Client: The target is a cyclophilin-like domain-containing protein from Turicimonas: MAAEIYLECDGKEYSVSLNDSQEAKEFLKQLPQELKFEDYGAFERIAYLTKKLAPVGPANGFTPLTGDLTYYAPWGNLAVFIKDFRPSTGLYSLGTLSPEALKSIKESGSRKIRFYSKD

The starting binder is a nanobody: EVQLVESGGGLVQPGGSLTLSCAASGFTVGLHQMAWYRQAPGKKRELVAGIAISGYKIYDDSVKGRFTISRDNAKNSVYLQMNSLRAEDTAVYYCARDELYDDDGEGNVWGQGTLVTVSS

In silico complex, binder last:
Amino acid sequence: MAAEIYLECDGKEYSVSLNDSQEAKEFLKQLPQELKFEDYGAFERIAYLTKKLAPVGPANGFTPLTGDLTYYAPWGNLAVFIKDFRPSTGLYSLGTLSPEALKSIKESGSRKIRFYSKD
Amino acid sequence: EVQLVESGGGLVQPGGSLTLSCAASGFTVGLHQMAWYRQAPGKKRELVAGIAISGYKIYDDSVKGRFTISRDNAKNSVYLQMNSLRAEDTAVYYCARDELYDDDGEGNVWGQGTLVTVSS
Repeated sequence: MAAEIYLECDGKEYSVSLNDSQEAKEFLKQLPQELKFEDYGAFERIAYLTKKLAPVGPANGFTPLTGDLTYYAPWGNLAVFIKDFRPSTGLYSLGTLSPEALKSIKESGSRKIRFYSKD
Repeated sequence: EVQLVESGGGLVQPGGSLTLSCAASGFTVGLHQMAWYRQAPGKKRELVAGIAISGYKIYDDSVKGRFTISRDNAKNSVYLQMNSLRAEDTAVYYCARDELYDDDGEGNVWGQGTLVTVSS
């Protein structure tokens, strides 16, 4: 079953839809968490988790779409895709961001994003 | 021309130490994500340690506390300090300019590798 969490960027709060994957459940267990996102190429923003997600599901890969919240297992980073990207077997989908959340992240000067649950 | 040249490999006894060096030319190491990989006979090449553009470091669980990656921007070089070496660390070690999301390493720049043998 999907879970809803939240992110705060520049004083504004947005909902985030997590999927039912094992990796999404592991991410939820680490919340709350504040992360500083970096630019990496033209397609995404990344942040390194202090603790890798484990366990994760099979390395089947997927094709990221704009707004996907993902995890790249080899480096232990989150990636928020701001443009569609090519498939990678090391990427795991965690969920999706609303267009409004994505816009806020793209425009943020601070690059600090706090993820949390309301339970 | 973009190149990575590894050095510092050799034969060492268990419990010993080695420092691997990776000299880069044709690009600035500090502007890229850099990593060390290793490949033992009959096994897949595996990520050992990485250093992000920001300086954030990652390590495979099997080497945490024993290996340290570092970068010297003035020498345009990356290093892997390997302490408390074990037989299981025997492998060819590769320096890489690492591209995230690259399944086959096709977008990576690879060195030729340096052999580390841990044996009594």

Where do they meet?

Consultant: The binder's CDR1 and CDR2 face target Y48, on a strand, and W75, in a helix. Numbering each chain sequentially, binder Q33 contacts both, A52 and Y56 lie against Y48, and I58 against W75. In CDR3, binder D98 and L100 also meet W75, Y101 sits among target E44, Y72, F81, F85 and L91, and binder D103 reaches the target's S88 and T89 loop. All structures and binding effects here are computed, with no experimental test.

Client: My claim is that G to N at position 50 with Y to W at position 101 makes a better binder. Agree or disagree?

Consultant: Disagree; predicted binding is far worse. Binder G50 only grazes target W75, while Y101 hydrogen bonds to target E44 amid mostly aromatic neighbours. The variant has no reliable pose. Larger side chains may crowd either spot, but their effects cannot be separated. The starting design stays the parent, meaning the best so far.

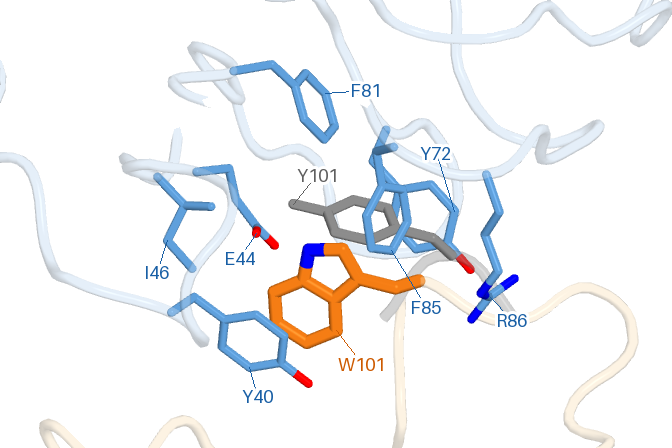
Y to W at position 101, overlaid on the parent's pose near target E44, Y72 and F81, with the old side chain gray, the new one orange and target residues blue. Dashes in these pictures mark polar contacts in a single prediction; some don't hold up in repeat predictions, and the text doesn't count them.

Client: Which direction does binding move with Q to D at position 33?

Consultant: Sharply downward, in the prediction. Binder Q33 hydrogen bonds to target Y48 and rests on W75. Aspartate is shorter and charged, so it may fail to replace those contacts in this parent, though no dependable structure shows it.

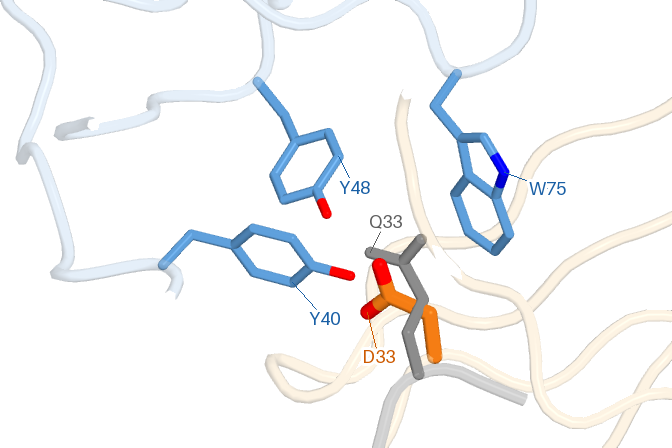
Q to D at position 33, near target Y40, Y48 and W75.

Client: Is Q to D at position 33 with D to A at position 103 an improvement or a regression?

Consultant: Neither; it is predicted to be about on par, so the parent stays. Binder D33 hydrogen bonds to target Y40 instead of Y48. Binder A103 gives up the side-chain bonds to target S88 and T89, but touches P74 and bonds through its backbone to Y72 and T89. Binder E99 gains a salt bridge with target R86. The alanine thus offsets the cost of D33, perhaps by letting CDR3 settle differently.

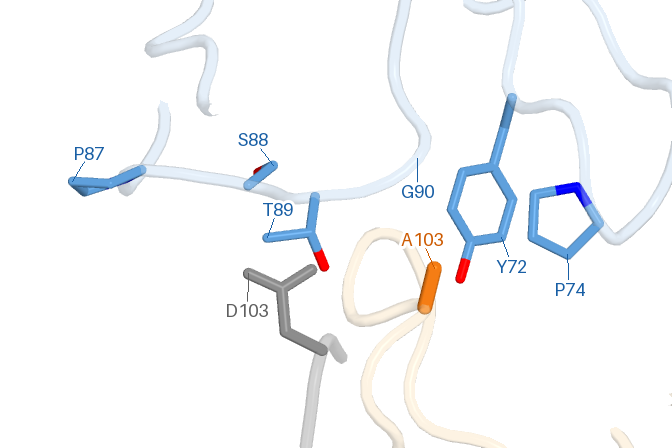
D to A at position 103, near target P74, S88 and T89.

Client: Is complex formation favoured or disfavoured by L to S at position 31, D to P at position 98 and L to P at position 100?

Consultant: Disfavoured, as modelled. Binder L31 has no steady contact, but D98 hydrogen bonds to target W75, and binder L100 lies against target Y40, Y72 and W75. The prolines together might distort CDR3, but no clear pose emerges to check that.

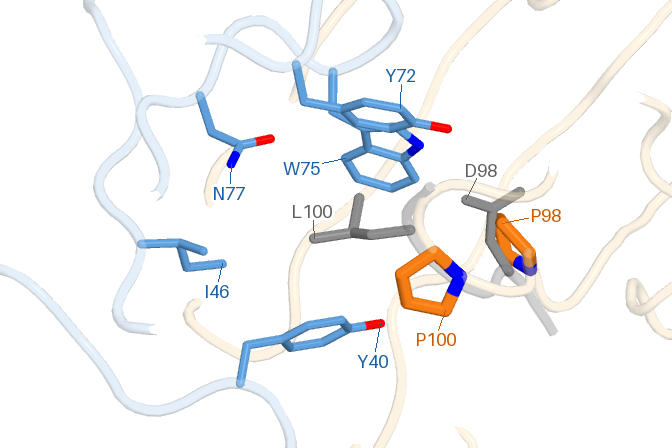
L to P at position 100 and D to P at position 98, near target Y40, Y72 and W75.

Client: Do H to Y at position 32, A to R at position 52 and D to A at position 103 make a weaker binder?

Consultant: Yes, weaker by prediction. In the parent, H32 makes no lasting contact, A52 touches target Y48, and D103 bonds to target S88 and T89. The variant cannot be placed reliably, so contacts do not reveal which mutation is responsible.

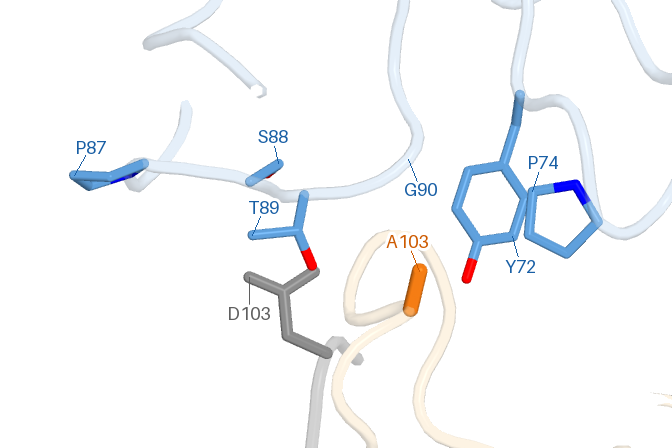
D to A at position 103, beside the target's P87 to G90 stretch.

Client: Would you expect L to S at position 31, D to A at position 98 and L to R at position 100 to loosen the hold?

Consultant: Yes, the modelled hold loosens. Alanine cannot make binder D98's side-chain hydrogen bond to target W75, and arginine brings charge where L100 meets the target's aromatic rings. Either could matter, but the new contacts are uncertain.

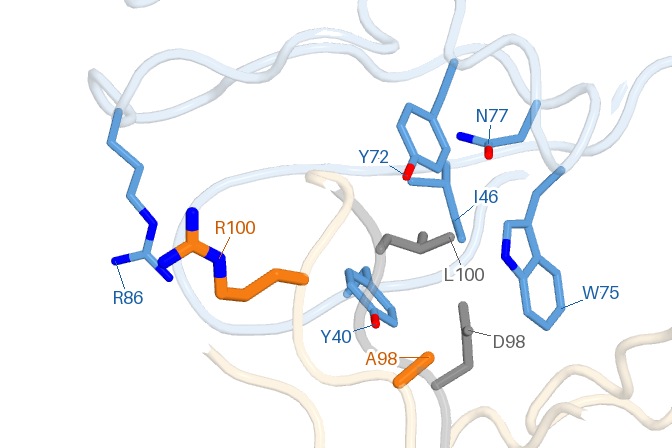
L to R at position 100 and D to A at position 98, near target Y40, W75 and R86.

Client: I claim that Y to N at position 101 beats the parent. Do you agree?

Consultant: No; it is expected to bind far worse, and it finds no convincing pose. Binder Y101 offers a ring to target Y72, F81, F85 and L91, and a hydroxyl to E44. Asparagine is probably too small and polar to fill that pocket.

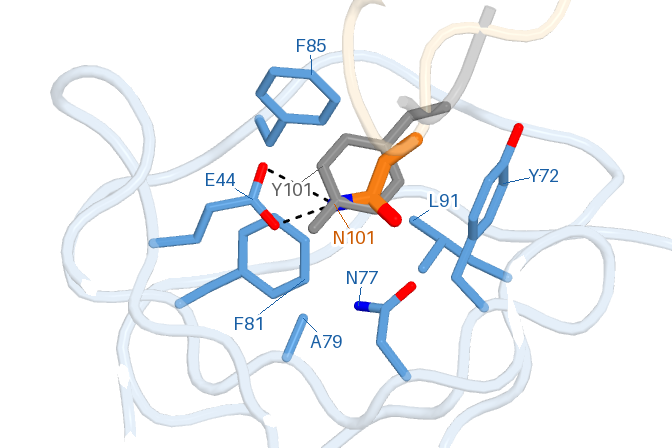
Y to N at position 101, among target E44, Y72, F81, F85 and L91.

Client: Which way does binding go with Q to Y at position 33, I to A at position 58 and L to K at position 100?

Consultant: Downward, as computed. All of the original side chains touch target W75. Trimming the isoleucine and making position 100 charged may strip nonpolar cover from that ring, while tyrosine adds bulk. Without a trustworthy pose, that remains inference.

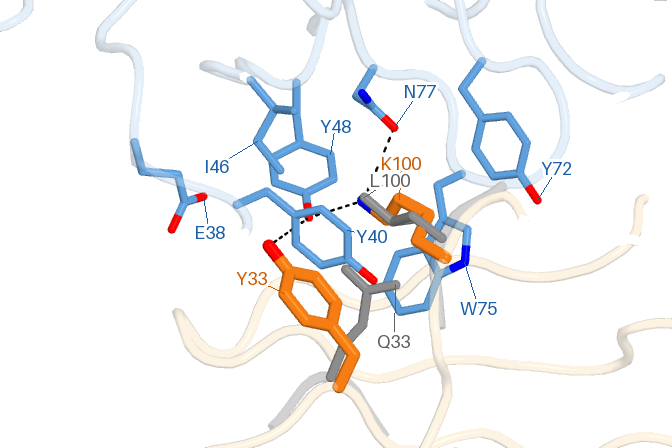
L to K at position 100 and Q to Y at position 33, near target Y40, Y48 and W75.

Client: Take Q to F at position 33, Y to K at position 101 and D to I at position 102. Improvement or regression?

Consultant: A large predicted regression, with no settled pose. Phenylalanine cannot keep binder Q33's hydrogen bond to target Y48, and lysine lacks the ring that binder Y101 fits into the pocket. Binder D102 only brushes target Y72 and R86. Losing Y101 is a plausible cause, though it is not isolated here.

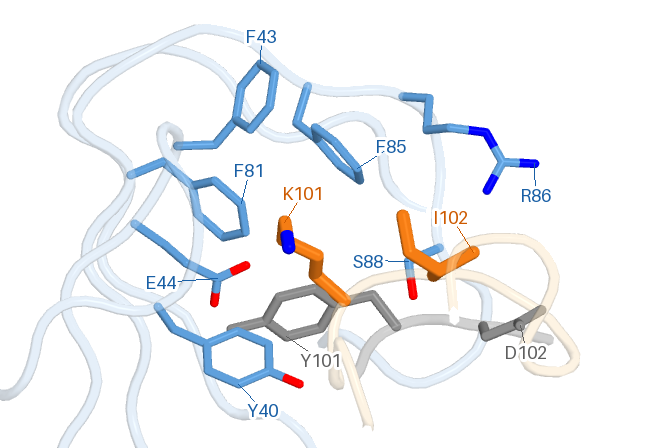
Y to K at position 101 and D to I at position 102, near target E44, F85, R86 and S88.

Client: Do M to I at position 34 and L to T at position 100 favour or disfavour the complex?

Consultant: Neither; predicted formation is about the same, and the parent is kept. Binder position 34 skims target W75 either way. Binder T100 leaves the leucine's aromatic partners for target R86, while binder I53 and the D98 backbone pick up target Y40. Binder Y101 also trades backbone bonds, so gains and losses may cancel.

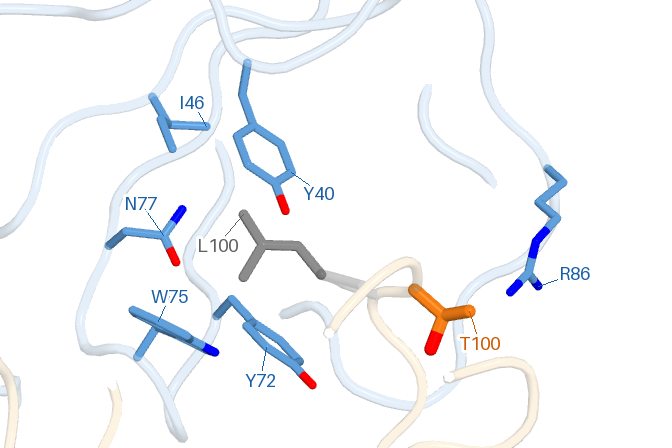
L to T at position 100, near target Y40, Y72, W75 and R86.

Client: I wonder whether A to R at position 52, I to P at position 53 and D to A at position 103 weaken the binder.

Consultant: It is predicted to be far stronger, in fact, and becomes the parent. Where binder A52 touches only target Y48, R52 lies against Y40, Y48 and W75 and hydrogen bonds to Y48 and N77. Arginine's length and flat, hydrogen-donating tip suit such an aromatic, polar surface. Binder P53 just grazes target Y40, and the A103 backbone bonds to target T89. Binder E99 gains the salt bridge to target R86, Q33 switches its bond to target Y40, and D98 loses its bond to target W75.

The same arginine and alanine fare worse when accompanied by H to Y at position 32. The proline may shape CDR2 helpfully, or that tyrosine may interfere.

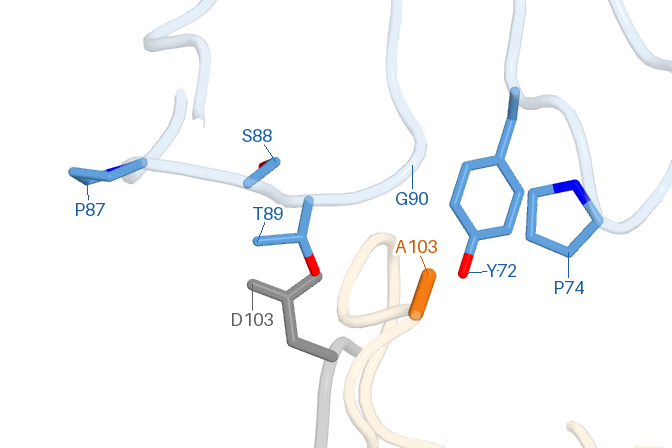
D to A at position 103, near target S88, T89 and G90.

Client: Would Q to L at position 33 with D to F at position 98 loosen this new parent's hold?

Consultant: Yes, greatly, according to the prediction. Leucine cannot make binder Q33's hydrogen bond to target Y40. Binder D98 now hardly meets target W75, but a bulky ring there might disturb CDR3. The variant's placement is unresolved.

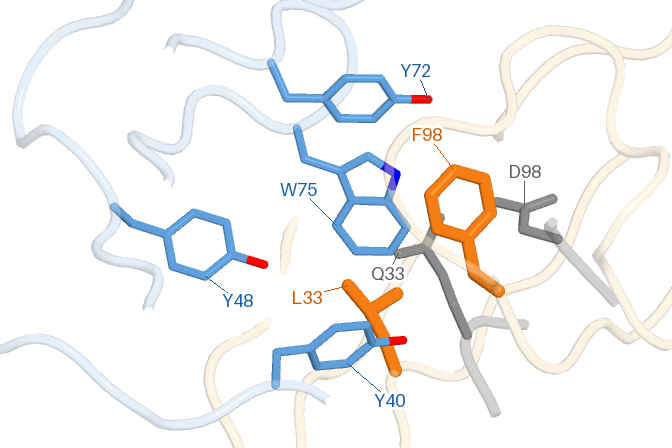
Q to L at position 33 and D to F at position 98, near target Y40, Y48 and W75.

Client: Suppose I say D to I at position 102 gives a better binder. Agree or disagree?

Consultant: Agree; computed binding improves, and the mutation is carried forward. Binder D102 makes only glancing contact, whereas I102 rests against target R86 and S88, probably using their carbon atoms as a packing surface. Binder Y101 gains a backbone bond to target G90, although A103 and D104 lose some contact with target T89. This mutation also appears in the poor variant carrying K101, so a useful change can be hidden by its companions.

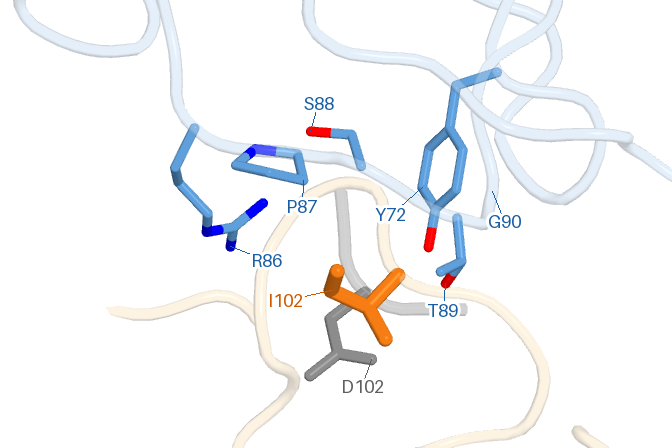
D to I at position 102, near target R86, S88 and T89.

Client: Where does binding move with Y to V at position 56, D to S at position 98 and I to L at position 102?

Consultant: Steeply downward, as modelled. Binder Y56 spans target Y48 and W75, which valine probably cannot do. Leucine reshapes the side chain facing target R86 and S88, and serine replaces an aspartate with little direct contact. With no credible pose, the blame stays unassigned.

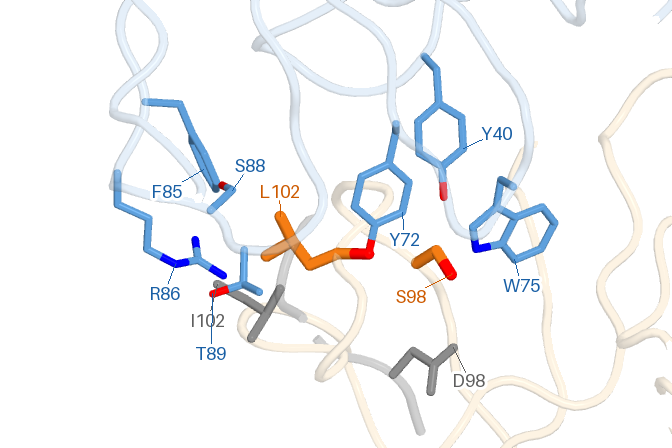
I to L at position 102 and D to S at position 98, near target W75, R86 and S88.

Client: Is Q to D at position 33 with L to P at position 100 an improvement or a regression?

Consultant: A predicted improvement, and the new parent. Binder D33 keeps the hydrogen bond to target Y40 and the contact with W75, and now also presses against Y40. Binder P100 preserves the leucine's contact with target Y40 and its backbone bond to R86. Binder Y101 adds contacts with target Y40 and A79 and a backbone bond to Y72. Proline may steady the loop, but neither mutation is isolated. Both appear in losing variants of the starting design, so context seems to matter.

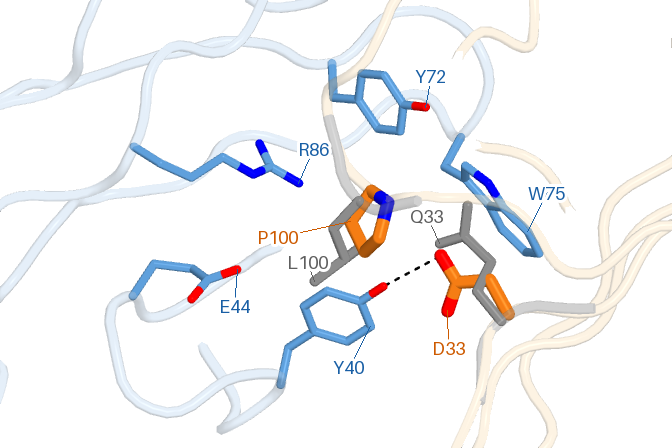
Q to D at position 33 and L to P at position 100, near target Y40, W75 and R86.

Client: Is the complex favoured or disfavoured by D to I at position 33, R to S at position 52 and P to R at position 100?

Consultant: Strongly disfavoured in the prediction. Binder I33 still touches target Y40 and W75 but loses the hydrogen bond. Binder S52 retains only target W75, giving up Y40 and the bonds to Y48 and N77. Binder R100 gains a salt bridge with target E44 and contact with F85, yet binder Y101 loses its contact with target Y40 and its backbone bond to Y72. The gains apparently cannot repay the losses.

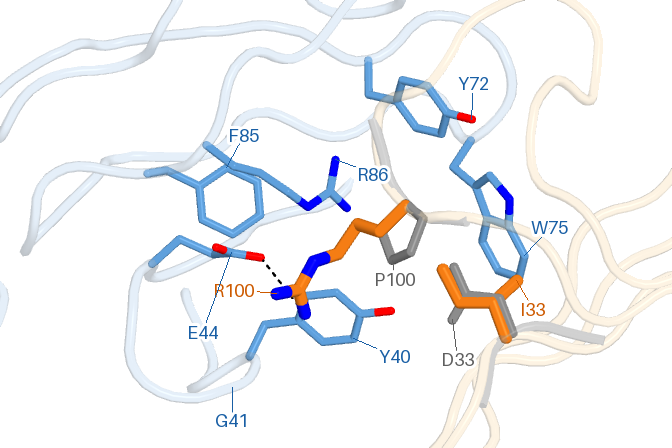
P to R at position 100 and D to I at position 33, near target Y40, E44, W75 and F85.

Client: Which design comes out best overall?

Consultant: The one with Q to D at position 33, A to R at position 52, I to P at position 53, L to P at position 100, D to I at position 102 and D to A at position 103. It is predicted to bind far better than the start, with a confidently modelled interface.

Its sequence is: EVQLVESGGGLVQPGGSLTLSCAASGFTVGLHDMAWYRQAPGKKRELVAGIRPSGYKIYDDSVKGRFTISRDNAKNSVYLQMNSLRAEDTAVYYCARDEPYIADGEGNVWGQGTLVTVSS

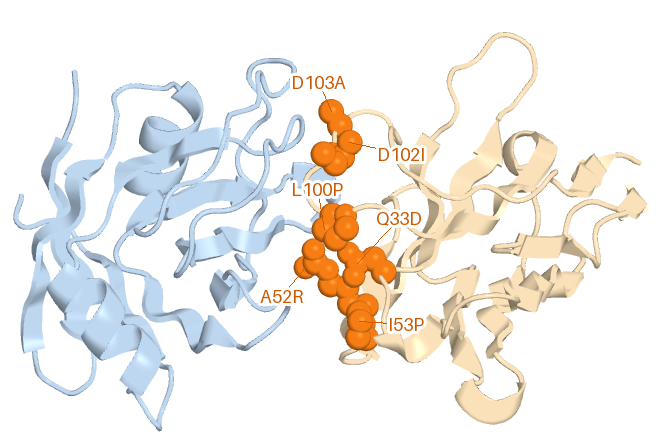
The whole final complex, with the target pale blue, the binder pale orange and side chains that differ from the start as orange spheres.

Client: What does this target want from a binder?

Consultant: The predictions favour tyrosine at binder position 101, filling the aromatic pocket and bonding to target E44. Around target Y40, Y48 and W75, they favour arginine at binder position 52 together with proline at 53, nonpolar surface from Y56 and I58, and a hydrogen-bonding side chain at 33. Along the target's R86 to T89 loop, they favour binder E99 for the salt bridge, isoleucine at 102 for packing, and a small alanine at 103 that bonds through its backbone. Aspartate at 33 and proline at 100 help as a pair once the other mutations are present.

The predictions argue against replacing binder Y101. Variants with hydrophobic or aromatic residues at 33, positive charge at 100 or any tested replacement of D98 also fare worse, though those warnings rest on combined mutations.